Designing a minibinder against thiosulfate sulfurtransferase like domain containing 1

The target is thiosulfate sulfurtransferase like domain containing 1, from Boreoeutheria.

Target sequence: MAGGSRAPSPAPTVSLPELRSLLASGQARLIDVRSREEVAAGTIPGALNIPVSELESALQMEPAAFQALYSAEKPKREDENLIFFCQVGKRGSQATQLARGLGYTGARNYAGAYREWLEKDG

Starting minibinder sequence: SSKELQAELDRLAEENARRQERLGILENFITALSKRIERDGGQSPRLKRLLELAKSRRDELKAMIRKTSEMYEELRRRQQ

In silico complex, binder last:
Amino acid sequence: MAGGSRAPSPAPTVSLPELRSLLASGQARLIDVRSREEVAAGTIPGALNIPVSELESALQMEPAAFQALYSAEKPKREDENLIFFCQVGKRGSQATQLARGLGYTGARNYAGAYREWLEKDG
Amino acid sequence: SSKELQAELDRLAEENARRQERLGILENFITALSKRIERDGGQSPRLKRLLELAKSRRDELKAMIRKTSEMYEELRRRQQ
């Protein structure tokens, strides 16, 4: 069907109930893209911190270097539940679009973000 | 117990072996990144910030290795 959109599509999202389900089943890989200072005050349990300013380099480096720098396995492009979040949603959307542009087609944004997580106590 | 002490020594040694492997990978990454920045002949602020992060992680690993080695030697002396 011709007539595709002229505007970029919004980043796909995941809701808090779906996120909870994915975490409970061990199927989610969470990345907190806030600054290191923000994450020092707390994050969602199990999240890996990669500030959005580093994300492109992190996703393009060799897996061994990623492991050495972040103490975690680098996400694979075929991972279906790579989920980014930030404080209020904007950087998480930016991160999701960046990752999808690098071939991480399963990347999604937790748009409720850390603010919603704290409000709802996860 | 002597078996419990030996098990702890083995855990400390294995932990340091894993850290030494990561340190080697990180040193290689630092070397390669430094050469890339030098070849570009100039201002690579993102690469320089990444290099500083890598050096910080290297220093952390070295400190952890040193601390664990000290714990190992202290426990080893208690075996005698």

All structures and binding effects described here are computed predictions, not measurements.

The first step is F29D, and the modelled interface deteriorates. An aromatic ring on the binder's first helix becomes a short, charged side chain that is costly to bury. Neither version can be placed reliably on the target, however, so no contact explains the result. The starting design remains the template, the best design so far, on which the next step builds.

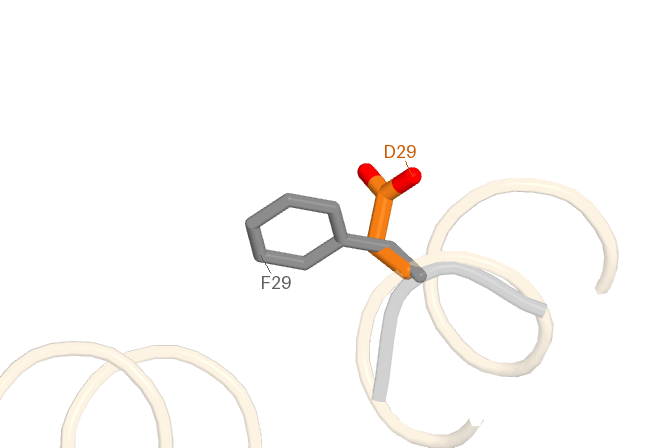
F29D, with the old side chain gray and the new one orange; target residues, blue in the close-ups, are too distant to be drawn here. The close-ups each come from a single predicted structure, whose polar contacts are dashed; a bond that most other predictions lack is treated as absent in the text.

L26Q, a turn earlier on the same helix, is predicted to destabilize the complex. Trading leucine for a polar amide may remove useful hydrophobic surface, but the binding mode is still uncertain. The template keeps Leu26.

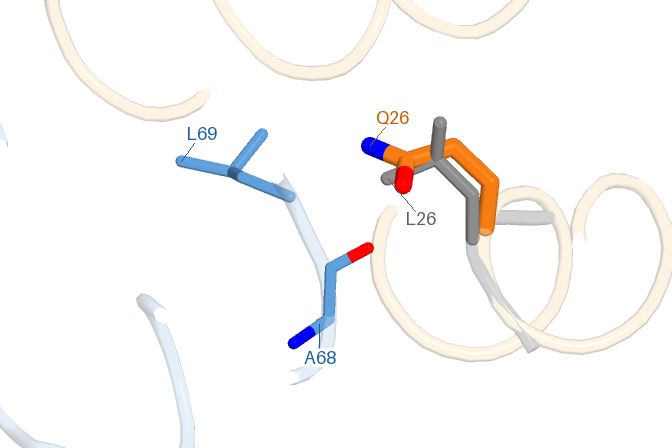
L26Q, shown with target Ala68 and Leu69.

With L50K, on the second helix, the modelled interface deteriorates. A flexible, positively charged side chain replaces leucine, and again there is no dependable geometry from which to read a cause. The substitution is dropped.

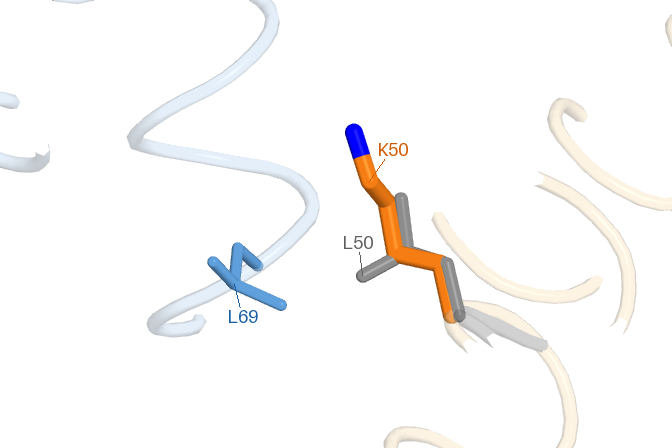
L50K, shown with target Leu69.

R22Q is predicted to stabilize the complex and gives a new template. The binder now settles into a defined position, with Gln22 of its first helix against Ser71 in a target loop. Binder Leu26, Leu50 and Leu53 gather around target Leu69, while binder Phe29 lies over target Ala65 and Ala68. A shorter, neutral side chain at position 22 may be easier to accommodate in this particular arrangement.

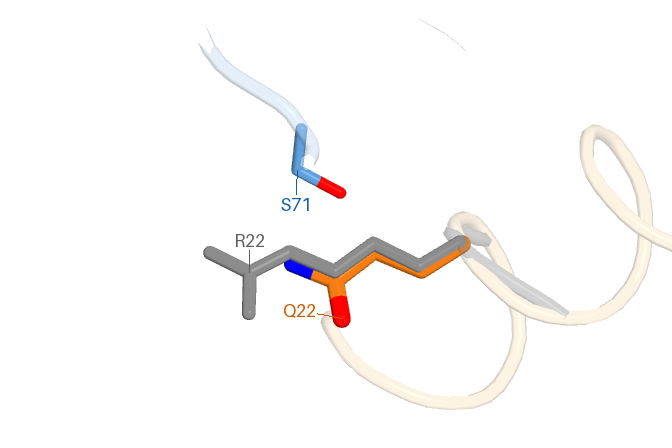
R22Q, shown with target Ser71.

Next comes L26F, and the modelled interface deteriorates sharply. Binder Leu26 rests against target Leu69 in the template, whereas the phenylalanine variant has no well-defined placement. Both side chains are hydrophobic, so the size or shape of the ring is the likely difficulty. Leu26 stays.

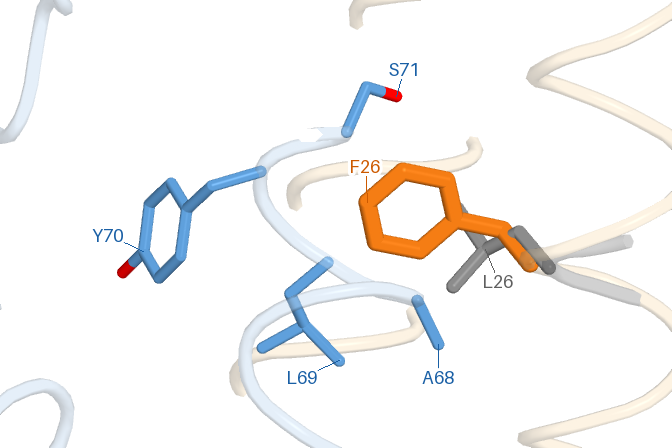
L26F, shown with target Ala68, Leu69, Tyr70 and Ser71.

R46K+L50Q+L53F changes the second helix, and the modelled interface improves. Binder Lys46 meets target Ser53, where arginine had no steady partner. Gln50 gives up the leucine's packing against target Met61 and Leu69 and only grazes Glu54, Ser57 and Tyr70. At binder position 53, leucine lay against target Glu54 and Leu69; the larger phenylalanine spans Arg36, Leu69 and Tyr70.

The binder also shifts. Its Ile25 reaches target Ala64 and Ala65, and its Arg57 hydrogen bonds to the backbone of target Ala68. In exchange, its Gln22 leaves target Ser71 and its Phe29 leaves target Ala65 and Ala68. Broader coverage by the new ring may contribute, but the individual effects cannot be separated. All three substitutions enter the template.

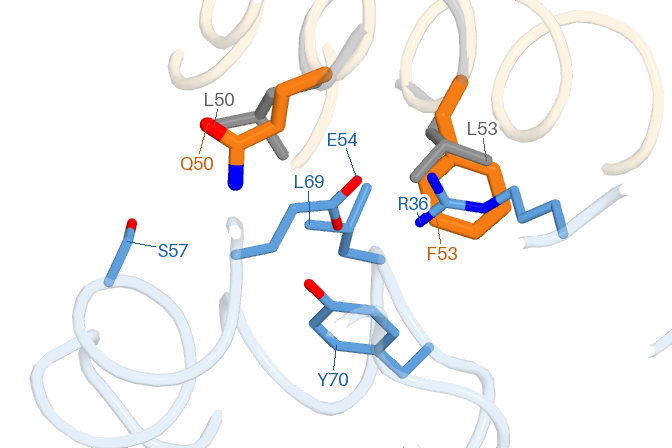
L53F and L50Q, shown with target Arg36, Glu54, Ser57, Leu69 and Tyr70.

Q20E+R57A is predicted to destabilize the complex strongly, and the binder loses its defined placement. Binder Gln20 has no steady target contact in the template, but Arg57 lies against target Leu69 and hydrogen bonds to Ser71 and the Ala68 backbone. Alanine cannot supply those bonds, which plausibly matter in this binding mode, although the added charge at position 20 may also play a part. Neither change is kept.

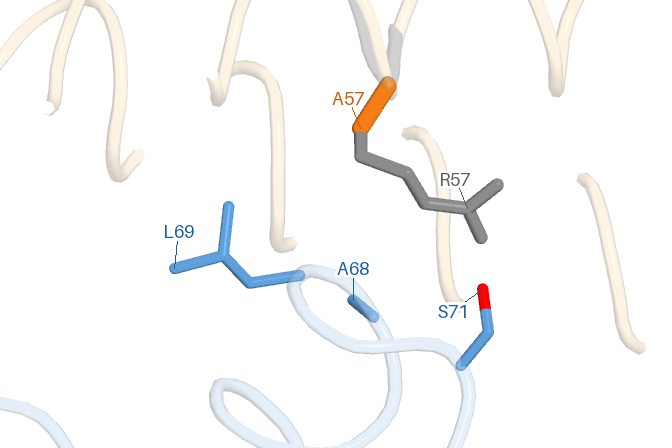
R57A, shown with target Ala68, Leu69 and Ser71.

With F53R+R57Q, the modelled interface deteriorates severely, leaving no reliable docking geometry. The pair removes the ring covering target Leu69 and Tyr70, along with the arginine that bonds to target Ala68 and Ser71. It could also bring a positive charge near target Arg36. Any of these might be responsible, and the template stands.

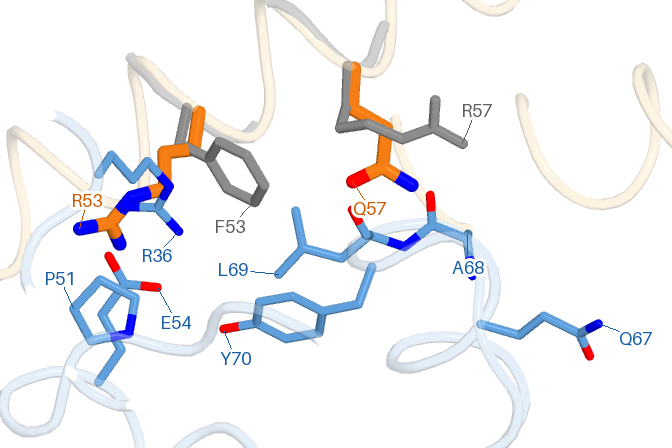
F53R+R57Q, shown with target residues including Arg36, Glu54, Ala68, Leu69 and Tyr70.

E14R+Q22R+R49A is predicted to destabilize the complex and is set aside. Binder positions 14 and 49 have no persistent target contact before or after. Gln22 sits against target Ala68 in the template, but Arg22 only brushes Gln67 and Ala68, and binder Arg57 loses its bond to the Ala68 backbone. The contacts point toward position 22, though this step does not isolate it.

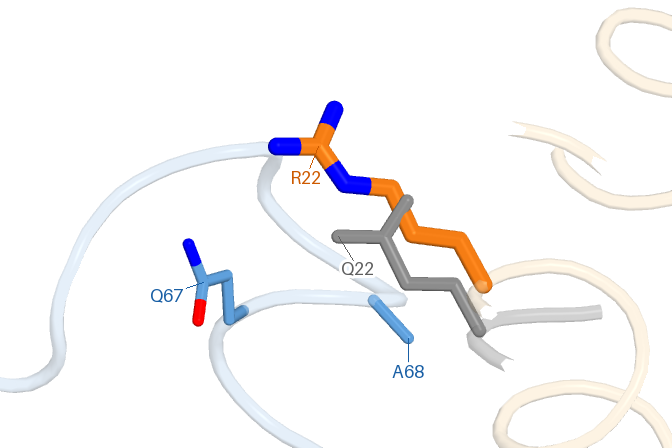
Q22R, shown with target Gln67 and Ala68.

The step Q22R+F53A+A54L makes the modelled interface deteriorate greatly, and the binder can no longer be positioned with confidence. Besides replacing the glutamine against target Ala68, it strips away the binder's Phe53 ring and adds bulk where Ala54 only just reaches target Leu69. A gap beside a crowded position is one possible reading. The template is unchanged.

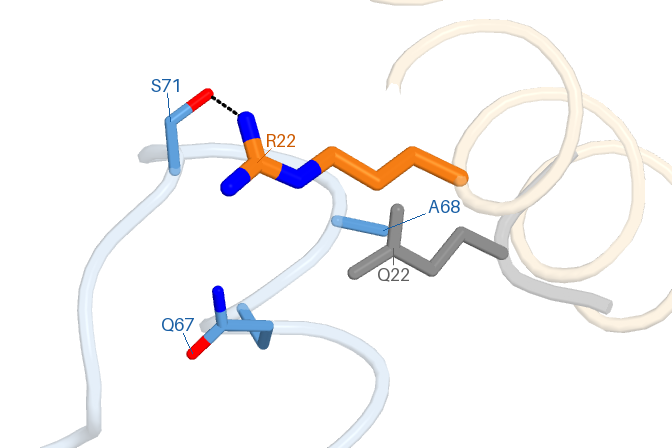
Q22R, shown with target Gln67, Ala68 and Ser71.

For Q22K+A54S, the prediction is a destabilized complex. Binder Lys22 makes only glancing contact with target Gln67 and Ala68, and Ser54, like the alanine before it, hardly meets target Leu69. Elsewhere, binder Leu26 and Phe29 both come away from Leu69, and Arg57 loses its bond to the Ala68 backbone. The pair seems to loosen the hydrophobic center indirectly, and is not retained.

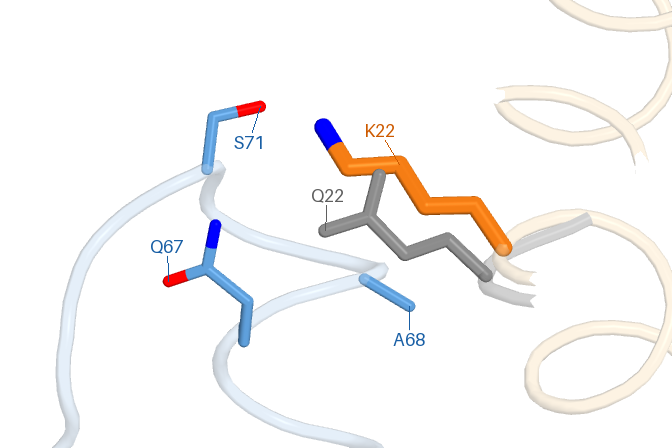
Q22K, shown with target Gln67, Ala68 and Ser71.

Q22R alone is predicted to destabilize the complex, so the template keeps Gln22. Packing against target Ala68 dwindles to a light touch, and binder Arg57 again loses its backbone hydrogen bond. This substitution is therefore enough to cause the loss of that bond seen with E14R+Q22R+R49A. On this template, a long cationic side chain at position 22 appears to fit less well than glutamine.

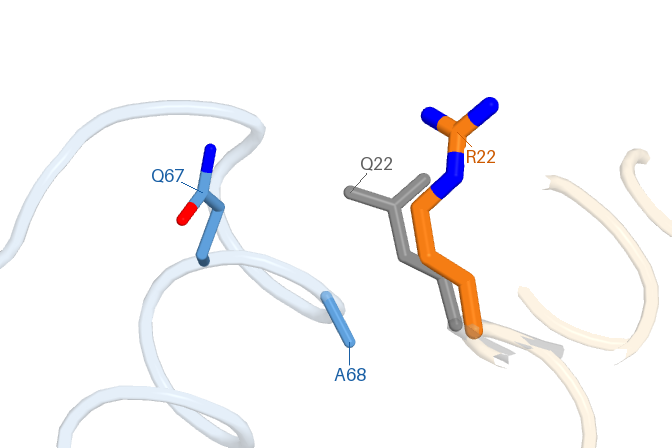
Q22R, shown with target Gln67 and Ala68.

With Q22R+F29L, the modelled interface improves, and the pair is carried forward. Binder Arg22 now lies against target Ala68 and hydrogen bonds to its backbone and to Ser71. Leu29 keeps the phenylalanine's contacts with target Met61 and Leu69. On the other helix, binder Gln50 gains hydrogen bonds to target Ser57 and Tyr70 and packs against Met61, while binder Arg57 releases the Ala68 backbone and Leu69.

Since Q22R alone is unfavorable, F29L is what makes the difference. The smaller side chain probably lets the binder seat so that its polar groups reach their partners. Whether F29L would help without Arg22 is untested.

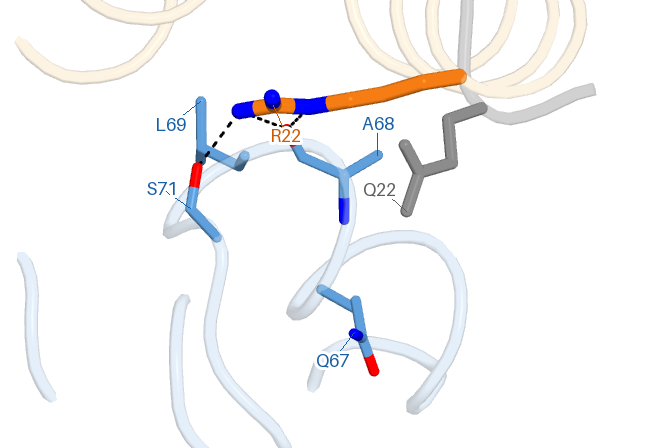
Q22R, shown with target Gln67, Ala68, Leu69 and Ser71.

Q50R is predicted to destabilize the complex greatly. The arginine keeps contact with target Glu54 and bonds to the Ser53 backbone, but forfeits the glutamine's bonds to Ser57 and Tyr70 and its packing against Met61. Binder Arg22 also loses its hydrogen bonds, and Leu29 leaves target Met61. Arginine looks too long for this site, even with an acidic neighbor to attract it. Gln50 stays.

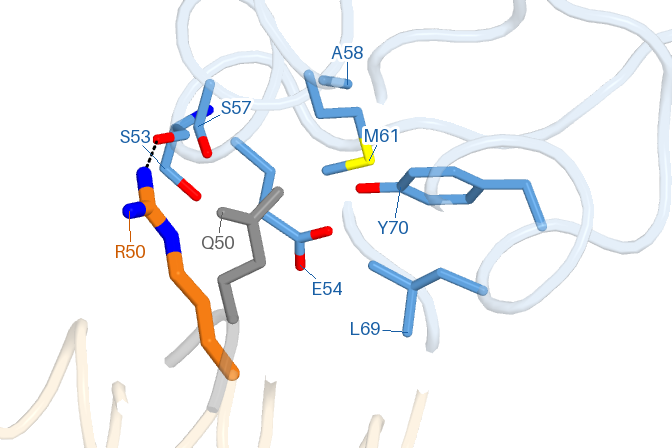
Q50R, shown with target residues including Ser53, Glu54, Ser57, Met61 and Tyr70.

After F53I, the modelled interface improves, and the variant becomes the template. Where the ring covered target Arg36, Leu69 and Tyr70, isoleucine fits against Glu54 and Leu69, and the binder shifts. Its Leu29 moves from target Met61 to Ala65 and Ala68, and its Arg49 gains a hydrogen bond to the backbone of target Ser53. Packing is lost between binder Arg22 and target Ala68, and between binder Ile25 and target Ala64. A compact hydrophobic side chain apparently permits a better overall seating while still covering Leu69.

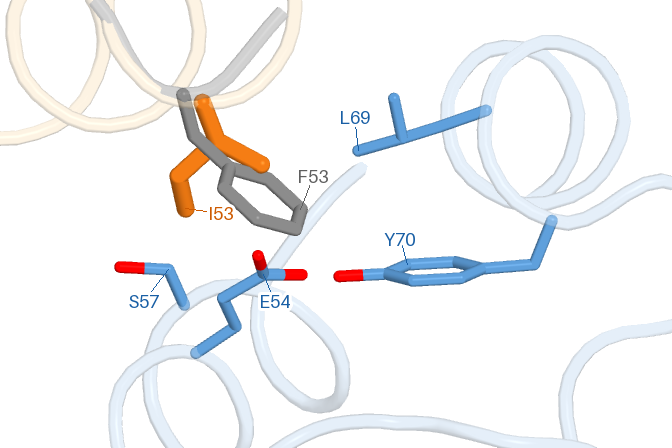
F53I, shown with target Glu54, Ser57, Leu69 and Tyr70.

R22F+L29V makes the modelled interface deteriorate sharply, with no trustworthy placement remaining. Phenylalanine cannot replace the hydrogen bond from binder Arg22 to target Ser71. Valine, shorter than leucine and less suited to a helix, may fall short of target Ala65 and Ala68. Either could account for the outcome, and both are discarded.

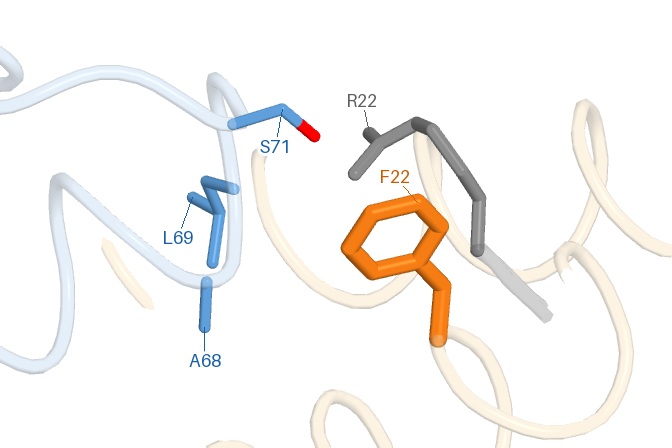
R22F, shown with target Ala68, Leu69 and Ser71.

R57A+E60F is predicted to stabilize the complex and is kept. In the template, binder Arg57 no longer makes its earlier hydrogen bonds; it lies against target Leu69 and Arg36, bringing two positive charges together. Ala57 only skims those residues. Binder Phe60 trades the glutamate's salt bridge with target Arg36 for packing against Arg36 and Glu37, and binder Leu29 regains target Leu69.

Relief of repulsion and the new packing together seem to outweigh the lost salt bridge, though neither substitution is tested alone. The contrast with Q20E+R57A suggests that the value of Arg57 depends on how the binder sits.

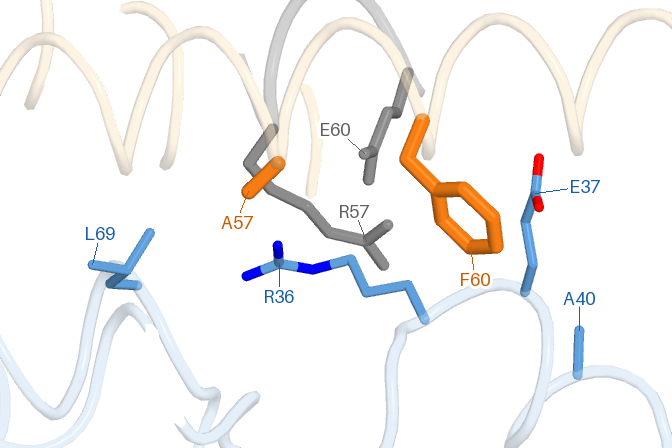
R57A+E60F, shown with target Arg36, Glu37, Ala40 and Leu69.

This design is the best overall, with a confidently modelled interface that is greatly improved over the start. It differs from the starting sequence by F29L+R46K+L50Q+L53I+R57A+E60F, position 22 having returned to arginine.

Final minibinder sequence: SSKELQAELDRLAEENARRQERLGILENLITALSKRIERDGGQSPKLKRQLEIAKSARDFLKAMIRKTSEMYEELRRRQQ

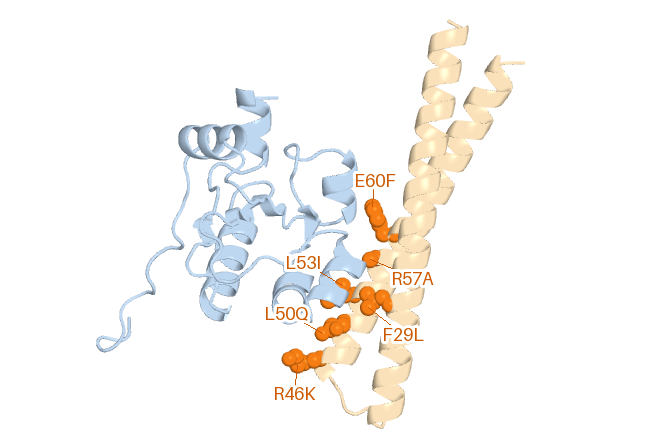
The final complex, with the target pale blue, the binder pale orange and the side chains that differ from the start as orange spheres.

Against this target, the predictions favor medium-sized aliphatic side chains gathered around target Leu69. Binder Leu26, Leu29 and Ile53 provide them, with Ile25 and Leu29 extending the cover over target Ala65 and Ala68. Polar residues flank this center. Binder Arg22, favored in the company of Leu29, ends up bonded to target Ser71 and the Leu69 backbone, while binder Arg49 bonds to the backbone of target Ser53. Position 50 suits a neutral glutamine against target Met61. Near target Arg36 and Glu37, the final arrangement favors a small residue at binder position 57 together with an aromatic one at 60.

The predictions disfavor glutamine or phenylalanine at binder position 26, aspartate at 29, and lysine or arginine at 50. Arginine or alanine at 53, and phenylalanine at 22 with valine at 29, also look worth avoiding, though that evidence comes only from combined substitutions. The preferences at positions 22 and 57 appear to depend on the surrounding packing, so they deserve another look whenever the hydrophobic center changes.